Mutations in a minibinder against an iron(III) dicitrate transport protein

The target is the ATP-binding protein of the iron(III) dicitrate transport system from Gammaproteobacteria.

Target sequence: MARRLSLLPQHHLTPEGITVQELVSYGRNPWLSLWGRLSAEDNARVNVAMNQTRINHLAVRRLTELSGGQRQRAFLAMVLAQNTPVVLLDEPTTYLDINHQVDLMRLMGELRTQGKTVVAVLHDLNQASRYCDQLVVMANGHVMAQGTPEEVMTPGLLRTVFSVEAEIHPEPVSGRPMCLMR

Starting binder sequence: MRPLDPGQEEALNRKLARMSEESLDSLIQVLEIARRIVARSKRFSPETKRRNGAVLSQIIALARRARERIRRRR

Predicted starting complex, target first:
Amino acid sequence: MARRLSLLPQHHLTPEGITVQELVSYGRNPWLSLWGRLSAEDNARVNVAMNQTRINHLAVRRLTELSGGQRQRAFLAMVLAQNTPVVLLDEPTTYLDINHQVDLMRLMGELRTQGKTVVAVLHDLNQASRYCDQLVVMANGHVMAQGTPEEVMTPGLLRTVFSVEAEIHPEPVSGRPMCLMR
Amino acid sequence: MRPLDPGQEEALNRKLARMSEESLDSLIQVLEIARRIVARSKRFSPETKRRNGAVLSQIIALARRARERIRRRR
């Protein structure tokens, strides 16, 4: 008899943050919420990845309790647990505080240099502009724009798709376009 | 060789089965764009393009099957 029954979504996460084990497990289920259950094989791969990065002793610790080096190893373990050339992230920042959202976005860049393709669903347009190579803007089930951040982040698009008036300015650190709501 | 392992494919199928037809349509469109971007990449080797493209094609196929199941019930 199956020990788990998924008739309704069971992946309601708290805003408090995630543990190291939960983060690394996300690598095995890239399109699932962070609270999804894993198979025995998936759990074995998670354990191997955590051992390879020497982070397994921190499995139950929250990311907020880690040093920067420990967090980097935890994110590397997530990459190692994933064994596909394509990484799908479904609203991955929803479950992380802002410090760890930045770490995750930098990891996305590192995955690209490793030859992986990252497809991420993001709610924050400025984060998408800052960290992504290509943006796809969807509305009402249709692609409204696709291109680089510079091609997509325009006052016209923001007015048409999001019904907002905004100014577009270079983001100070990255130089990527940033919208400021009026 | 299968691009996704069986555990990853099963997890993806569970997610796809819970999605609405509208959400599946959006996902398919985004993944098709991603596949074109990968195919045209100047940074990826031909082997990387083939491998990443194959995984994207598998995911698209699974999403299309899930969408077809919804359409048949209507």

All structures and binding outcomes described here are computational predictions, not measurements.

Trial 1. L12F changes a leucine in the binder's first helix that has no consistent contact with the target. With this mutation, binding is predicted to improve greatly. Phe12 lies against the target's Thr84 and Leu88, and the binder's Gln8 and Arg43 pick up the target's Thr84 and Arg112, respectively. The larger ring probably reaches a nonpolar surface that leucine cannot. This design becomes the parent for further mutations.

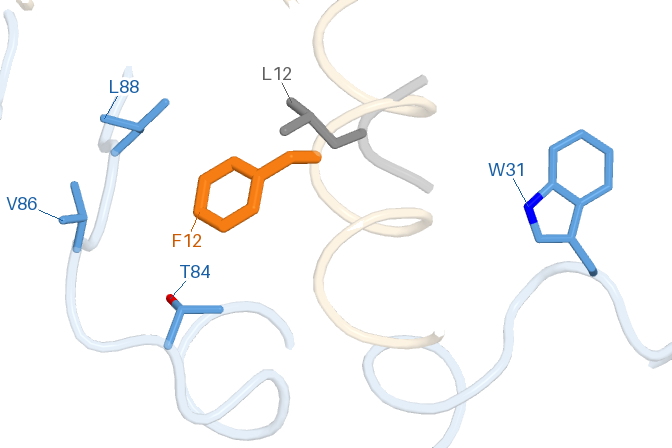
L12F near the target's Thr84, Val86 and Leu88, with the old side chain in gray, the new one in orange and target residues in blue. Each close-up shows one of several predicted models, with close polar atoms joined by dashes; only those that persist from model to model count as bonds in the text.

Trial 2. S26R replaces a serine in helix 2 that grazes the target's Met138 and Gly141. The variant is predicted to be a much weaker binder than the parent. Arg26 leans on Met138, while the binder's Gln29 trades the target's Val143 for Met138. That small rearrangement does not clearly explain so large a loss. The parent stays.

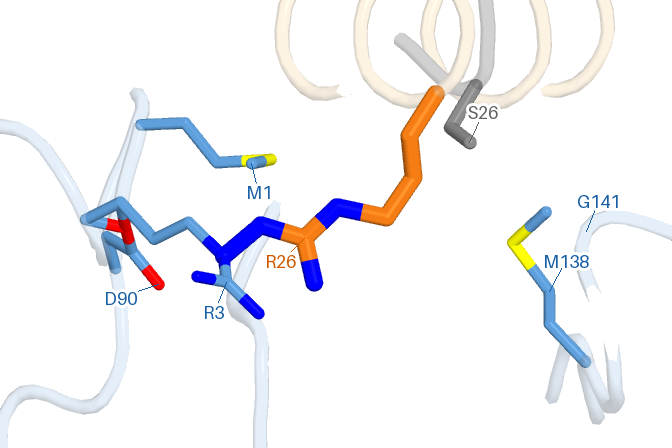
S26R with the target's Asp90, Met138 and Gly141.

Trial 3. G7N adds a side chain at a helix 1 position with no regular target contact. The change increases predicted affinity. Asn7 hydrogen-bonds to the backbone of the target's Arg28 and rests against Pro30. The binder's Glu10 and Arg14 also engage that proline, Arg14 through a backbone hydrogen bond, although Arg43 loses its packing against the target's Arg112. The short amide seems to fasten helix 1 to this target loop, and G7N is carried forward.

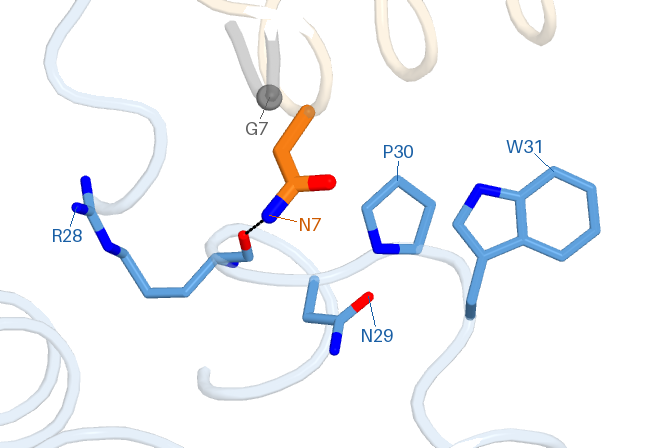
G7N beside the target's Arg28, Asn29, Pro30 and Trp31.

Trial 4. K15Q alters a helix 1 lysine that lies against the target's Leu88. The target is expected to find this variant an essentially unchanged partner. Gln15 only brushes the target's Leu7 and Leu88, so neither the lysine's charge nor its closer packing appears to matter much. The parent keeps Lys15.

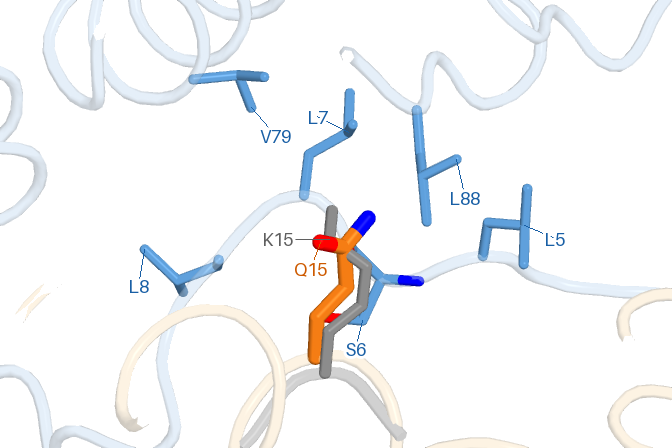
K15Q among the target's Leu7, Leu8, Val79 and Leu88.

Trial 5. E10K reverses the charge of a helix 1 residue resting on the target's Pro30 and Trp31. Once it is introduced, modelled binding weakens. Lys10 finds no lasting contact, and the binder's Asn7 and Arg14 lose their backbone hydrogen bonds to the same loop. These contacts seem to depend on one another, and a lysine one turn from Arg14 may unsettle them through charge repulsion. Glu10 stays.

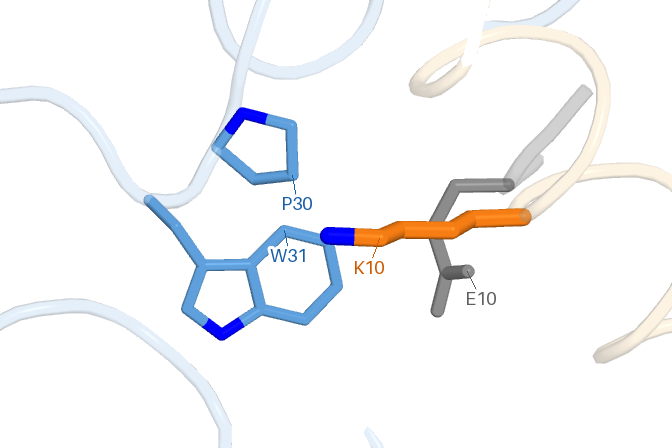
E10K opposite the target's Pro30 and Trp31.

Trial 6. I37R exchanges a helix 2 isoleucine that sits against the target's Gln134. The variant is a weaker binder than the parent in the prediction. Arg37 still meets Gln134, so the contacts leave the loss unexplained, though a compact nonpolar group may fit better here than a flexible, charged one. The mutation is dropped.

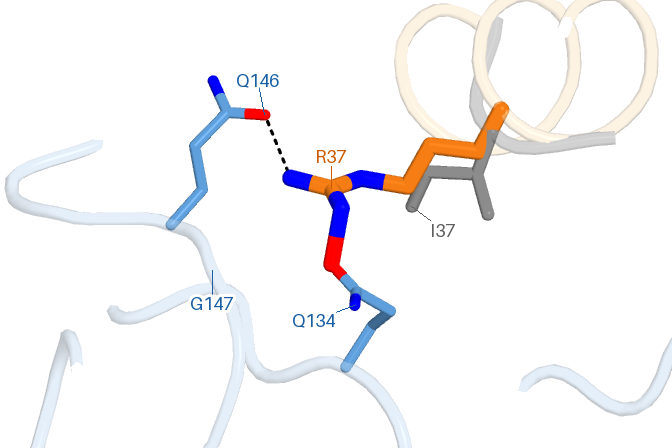
I37R with the target's Gln134, Gln146 and Gly147.

Trial 7. M19G removes the side chain of a binder loop residue in glancing contact with the target's Leu8. Computed affinity hardly changes. Gly19 has no persistent contact, but the binder's Lys15, Arg18 and Leu27 now reach the target's Leu8, Pro9 and Leu7, respectively. Either the methionine contributes little or these contacts make up for it. The parent is retained.

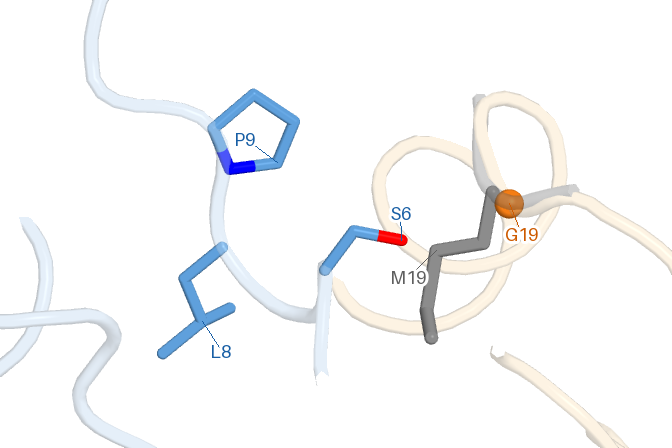
M19G near the target's Ser6, Leu8 and Pro9.

Trial 8. N7D/E22R/F44M changes three binder residues: Asn7, which engages the target's Arg28 backbone and Pro30; Glu22, in helix 2 with no stable contact; and Phe44, in a loop against the target's Gly115. The target is predicted to find this variant a looser partner. The binder shifts, Asp7 and Met44 only skim the target's Pro30 and Thr117, respectively, and Arg22 remains free. The binder's Glu10 leaves the target's Pro30 and Trp31, and Gln8 loses its hydrogen bond to the Asn83 backbone. Aspartate lacks asparagine's side-chain hydrogen-bond donor, a plausible cause, but the three effects cannot be separated. None is kept.

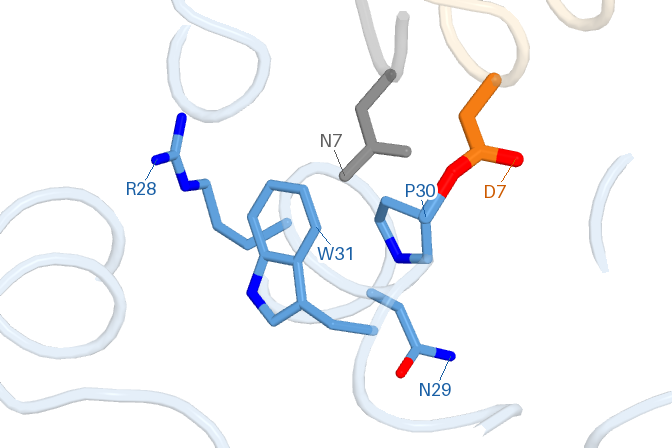
N7D beside the target's Arg28, Asn29, Pro30 and Trp31.

Trial 9. V55P replaces a helix 3 valine that covers the target's Pro85 and Val86. With proline here, binding is expected to weaken sharply, and the binder can no longer be placed reliably on the target. Proline has no backbone NH and probably distorts the helix that presents this nonpolar face. Val55 stays.

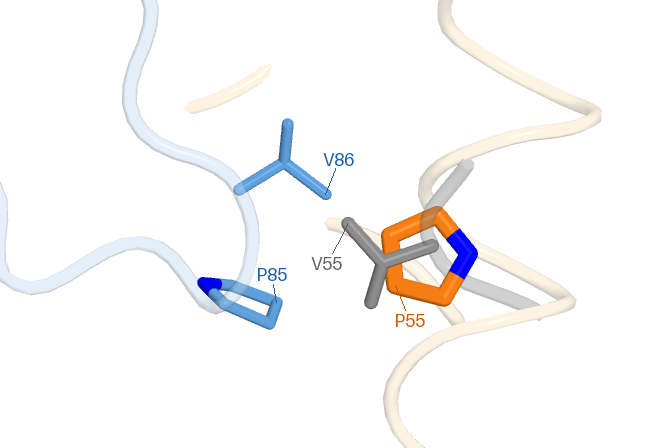
V55P with the target's Pro85 and Val86.

Trial 10. R51N shortens a helix 3 arginine that lies along the target's Pro85 and hydrogen-bonds to the Gly115 backbone. The variant is modelled as a far weaker binder than the parent. Asn51 holds neither contact, presumably because it is too short to span the gap. The arginine is retained.

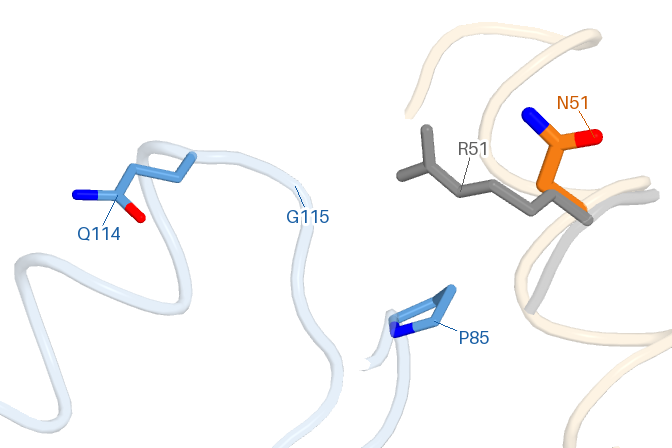
R51N facing the target's Pro85, Gln114 and Gly115.

Trial 11. L56T changes a helix 3 leucine in contact with the target's Val86. The mutation greatly decreases predicted affinity. Thr56 scarcely reaches Val86, and over in helix 1, Gln8 loses its bond to the target's Asn83 backbone while Glu10 leaves Pro30 and Trp31. A smaller, more polar residue probably underfills this spot and loosens the binder's overall seating. Leu56 stays.

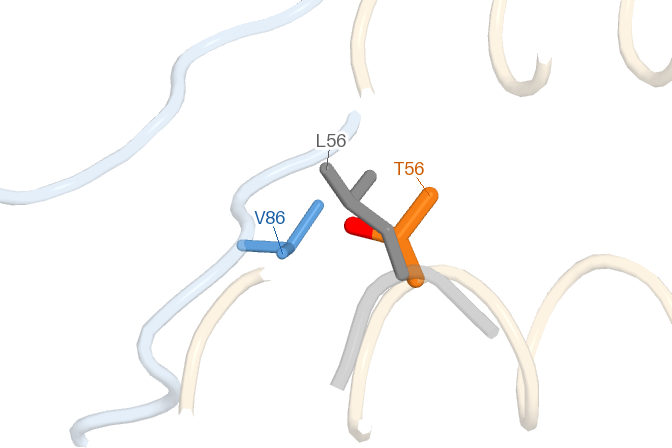
L56T next to the target's Val86.

Trial 12. L4E puts a charge in the binder's N-terminal loop, where leucine rests on the target's Thr84. The target is expected to find the result a much looser partner. Glu4 makes no lasting contact and the binder moves, breaking the hydrogen bonds from Asn7 to the target's Arg28 backbone and from Gln8 to the Gln82 and Asn83 backbones. The leucine likely serves as a nonpolar anchor for the start of helix 1, and the parent keeps it.

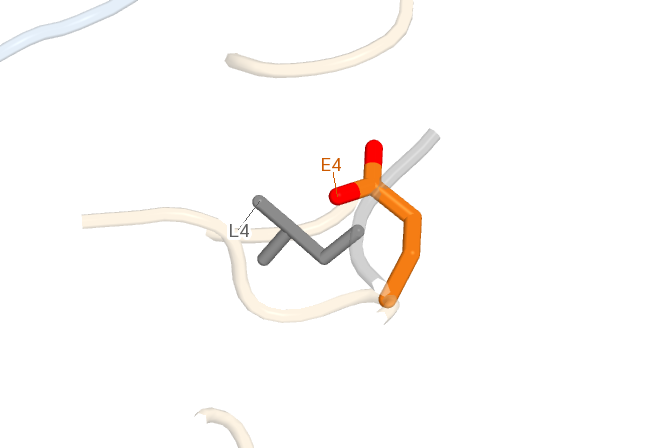
L4E, with the old binder superposed on the new pose and no target residue near enough to be drawn.

Trial 13. I33M swaps a helix 2 isoleucine nestled against the target's Val136, Val143 and Gln146. With methionine introduced, predicted binding falls steeply, and no dependable binding position emerges. Since both residues are nonpolar, shape is the likely issue: the branched isoleucine may fit these strand residues in a way that a flexible, linear chain cannot. Ile33 stays.

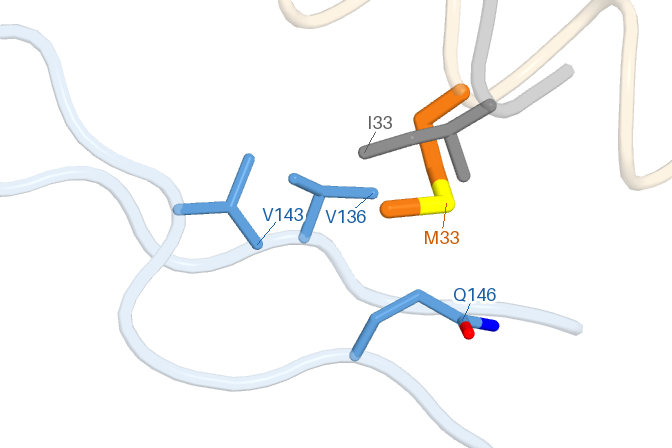
I33M with the target's Val136, Val143 and Gln146.

Trial 14. R43Q neutralizes a binder loop arginine that sits close to the like charge of the target's Arg112. The variant is predicted to bind about as well as the parent. Gln43 removes the charge pairing but makes no regular contact of its own. Any repulsion was probably mild, perhaps screened by solvent. The mutation is not kept.

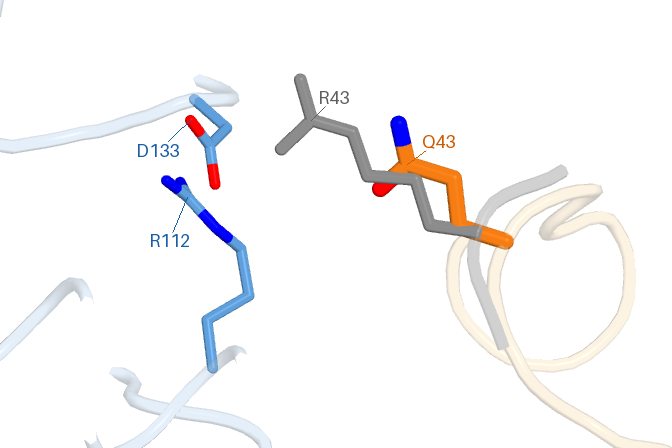
R43Q near the target's Arg112 and Asp133.

Trial 15. A11G/S23K/F44W alters Ala11 in helix 1, which contacts the target's Gln82; Ser23 in helix 2, which grazes its Leu7; and the loop residue Phe44, against its Gly115. Together, the changes increase computed affinity. Lys23 forms a salt bridge with the target's Asp90, and Trp44 covers Arg112 as well as Gly115. Gly11 only lightly meets the target's Pro30 and Gln82, and the binder's Arg51 loses its hydrogen bond to Gly115. The charge pair and the broader ring are both plausible contributors, but no mutation is tested alone. All three pass into the new parent.

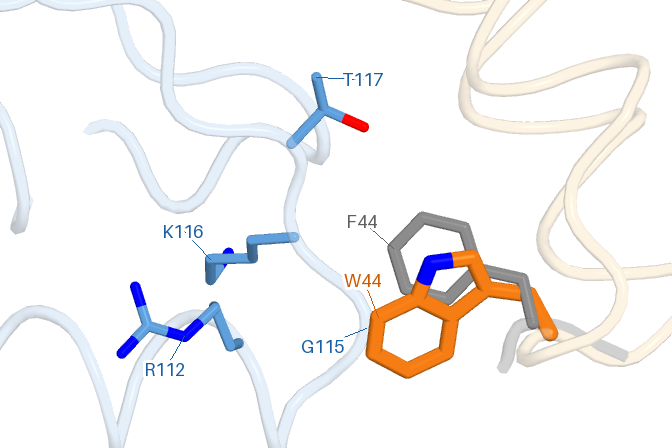
F44W with the target's Arg112, Gly115, Lys116 and Thr117.

Trial 16. L56Y returns to the helix 3 leucine that touches the target's Val86. The target is predicted to find this variant a far looser partner, and the complex has no reliable arrangement. Tyrosine is probably too bulky. Taken with L56T, this suggests a site that needs a nonpolar group of about leucine's size. The parent stands.

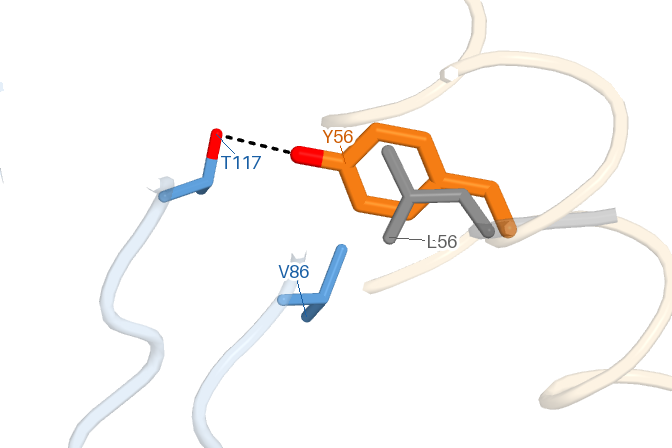
L56Y beside the target's Val86 and Thr117.

Trial 17. R14M/K15Q/S26R changes Arg14, which lies on the target's Pro30 and bonds to its backbone; Lys15, against its Leu88; and Ser26, at the edge of its Met138 and Gly141. With all three introduced, binding is expected to stay about the same. Met14 keeps the Pro30 packing without the hydrogen bond, Gln15 bonds to the Leu88 backbone, and Arg26 contacts both Met138 and Gly141. Gains and losses may cancel. S26R was very costly in trial 2, so its effect appears to depend on the surrounding sequence. The parent is unchanged.

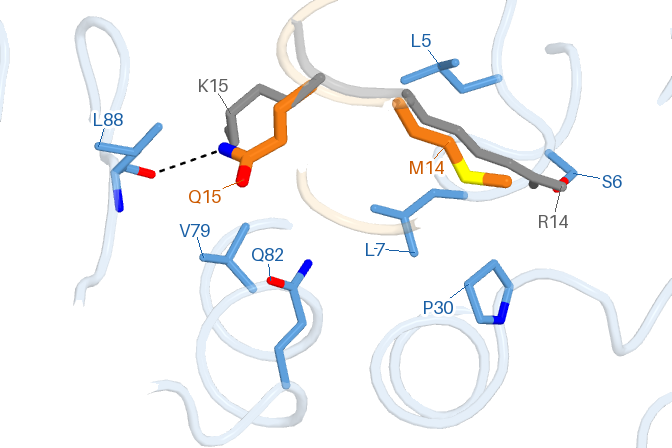
R14M and K15Q with the target's Leu7, Pro30, Gln82 and Leu88.

The best design comes from trial 15 and carries G7N/A11G/L12F/S23K/F44W. It is predicted to bind far better than the starting design, with a confidently modelled interface.

Final binder sequence: MRPLDPNQEEGFNRKLARMSEEKLDSLIQVLEIARRIVARSKRWSPETKRRNGAVLSQIIALARRARERIRRRR

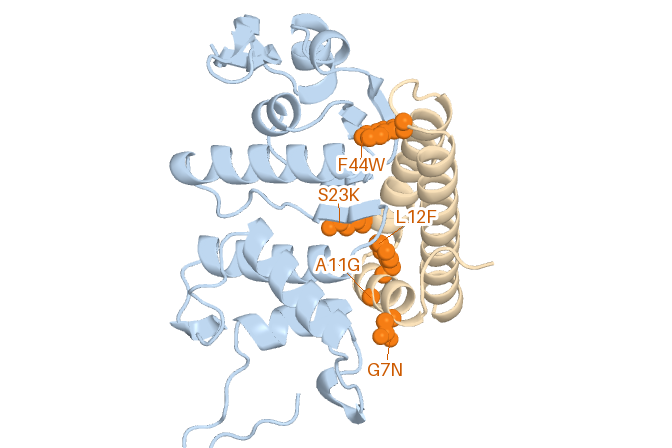
The final complex, with the target in pale blue, the binder in pale orange and side chains that differ from the start as orange spheres.

The predictions favor closely fitted nonpolar side chains on the target's surface from Thr84 to Leu88: the binder's Leu4 at Thr84, an aromatic Phe12 across Thr84 and Leu88, and Val55 and Leu56 at Val86, with a long Arg51 reaching Pro85. In helix 2, they favor isoleucine at position 33, against the target's Val136 and Val143, and at position 37, against its Gln134.

Polar residues do well where they can meet exposed target backbone, as the binder's Asn7 does at Arg28 and Gln8 at Gln82 and Asn83, with Glu10 supporting the hold on the Pro30 loop. A lysine at binder position 23 facing the target's Asp90 and a tryptophan at 44 over its Arg112 are favored only as part of a combination. Binder positions 15, 19 and 43 tolerate the replacements tried.

The predictions argue against glutamate at binder position 4, lysine at 10, arginine at 37, a short side chain at 51 and proline within helix 3, and arginine at 26 is risky. At positions 33 and 56, they favor preserving the shape and size of the side chain as well as its nonpolar character.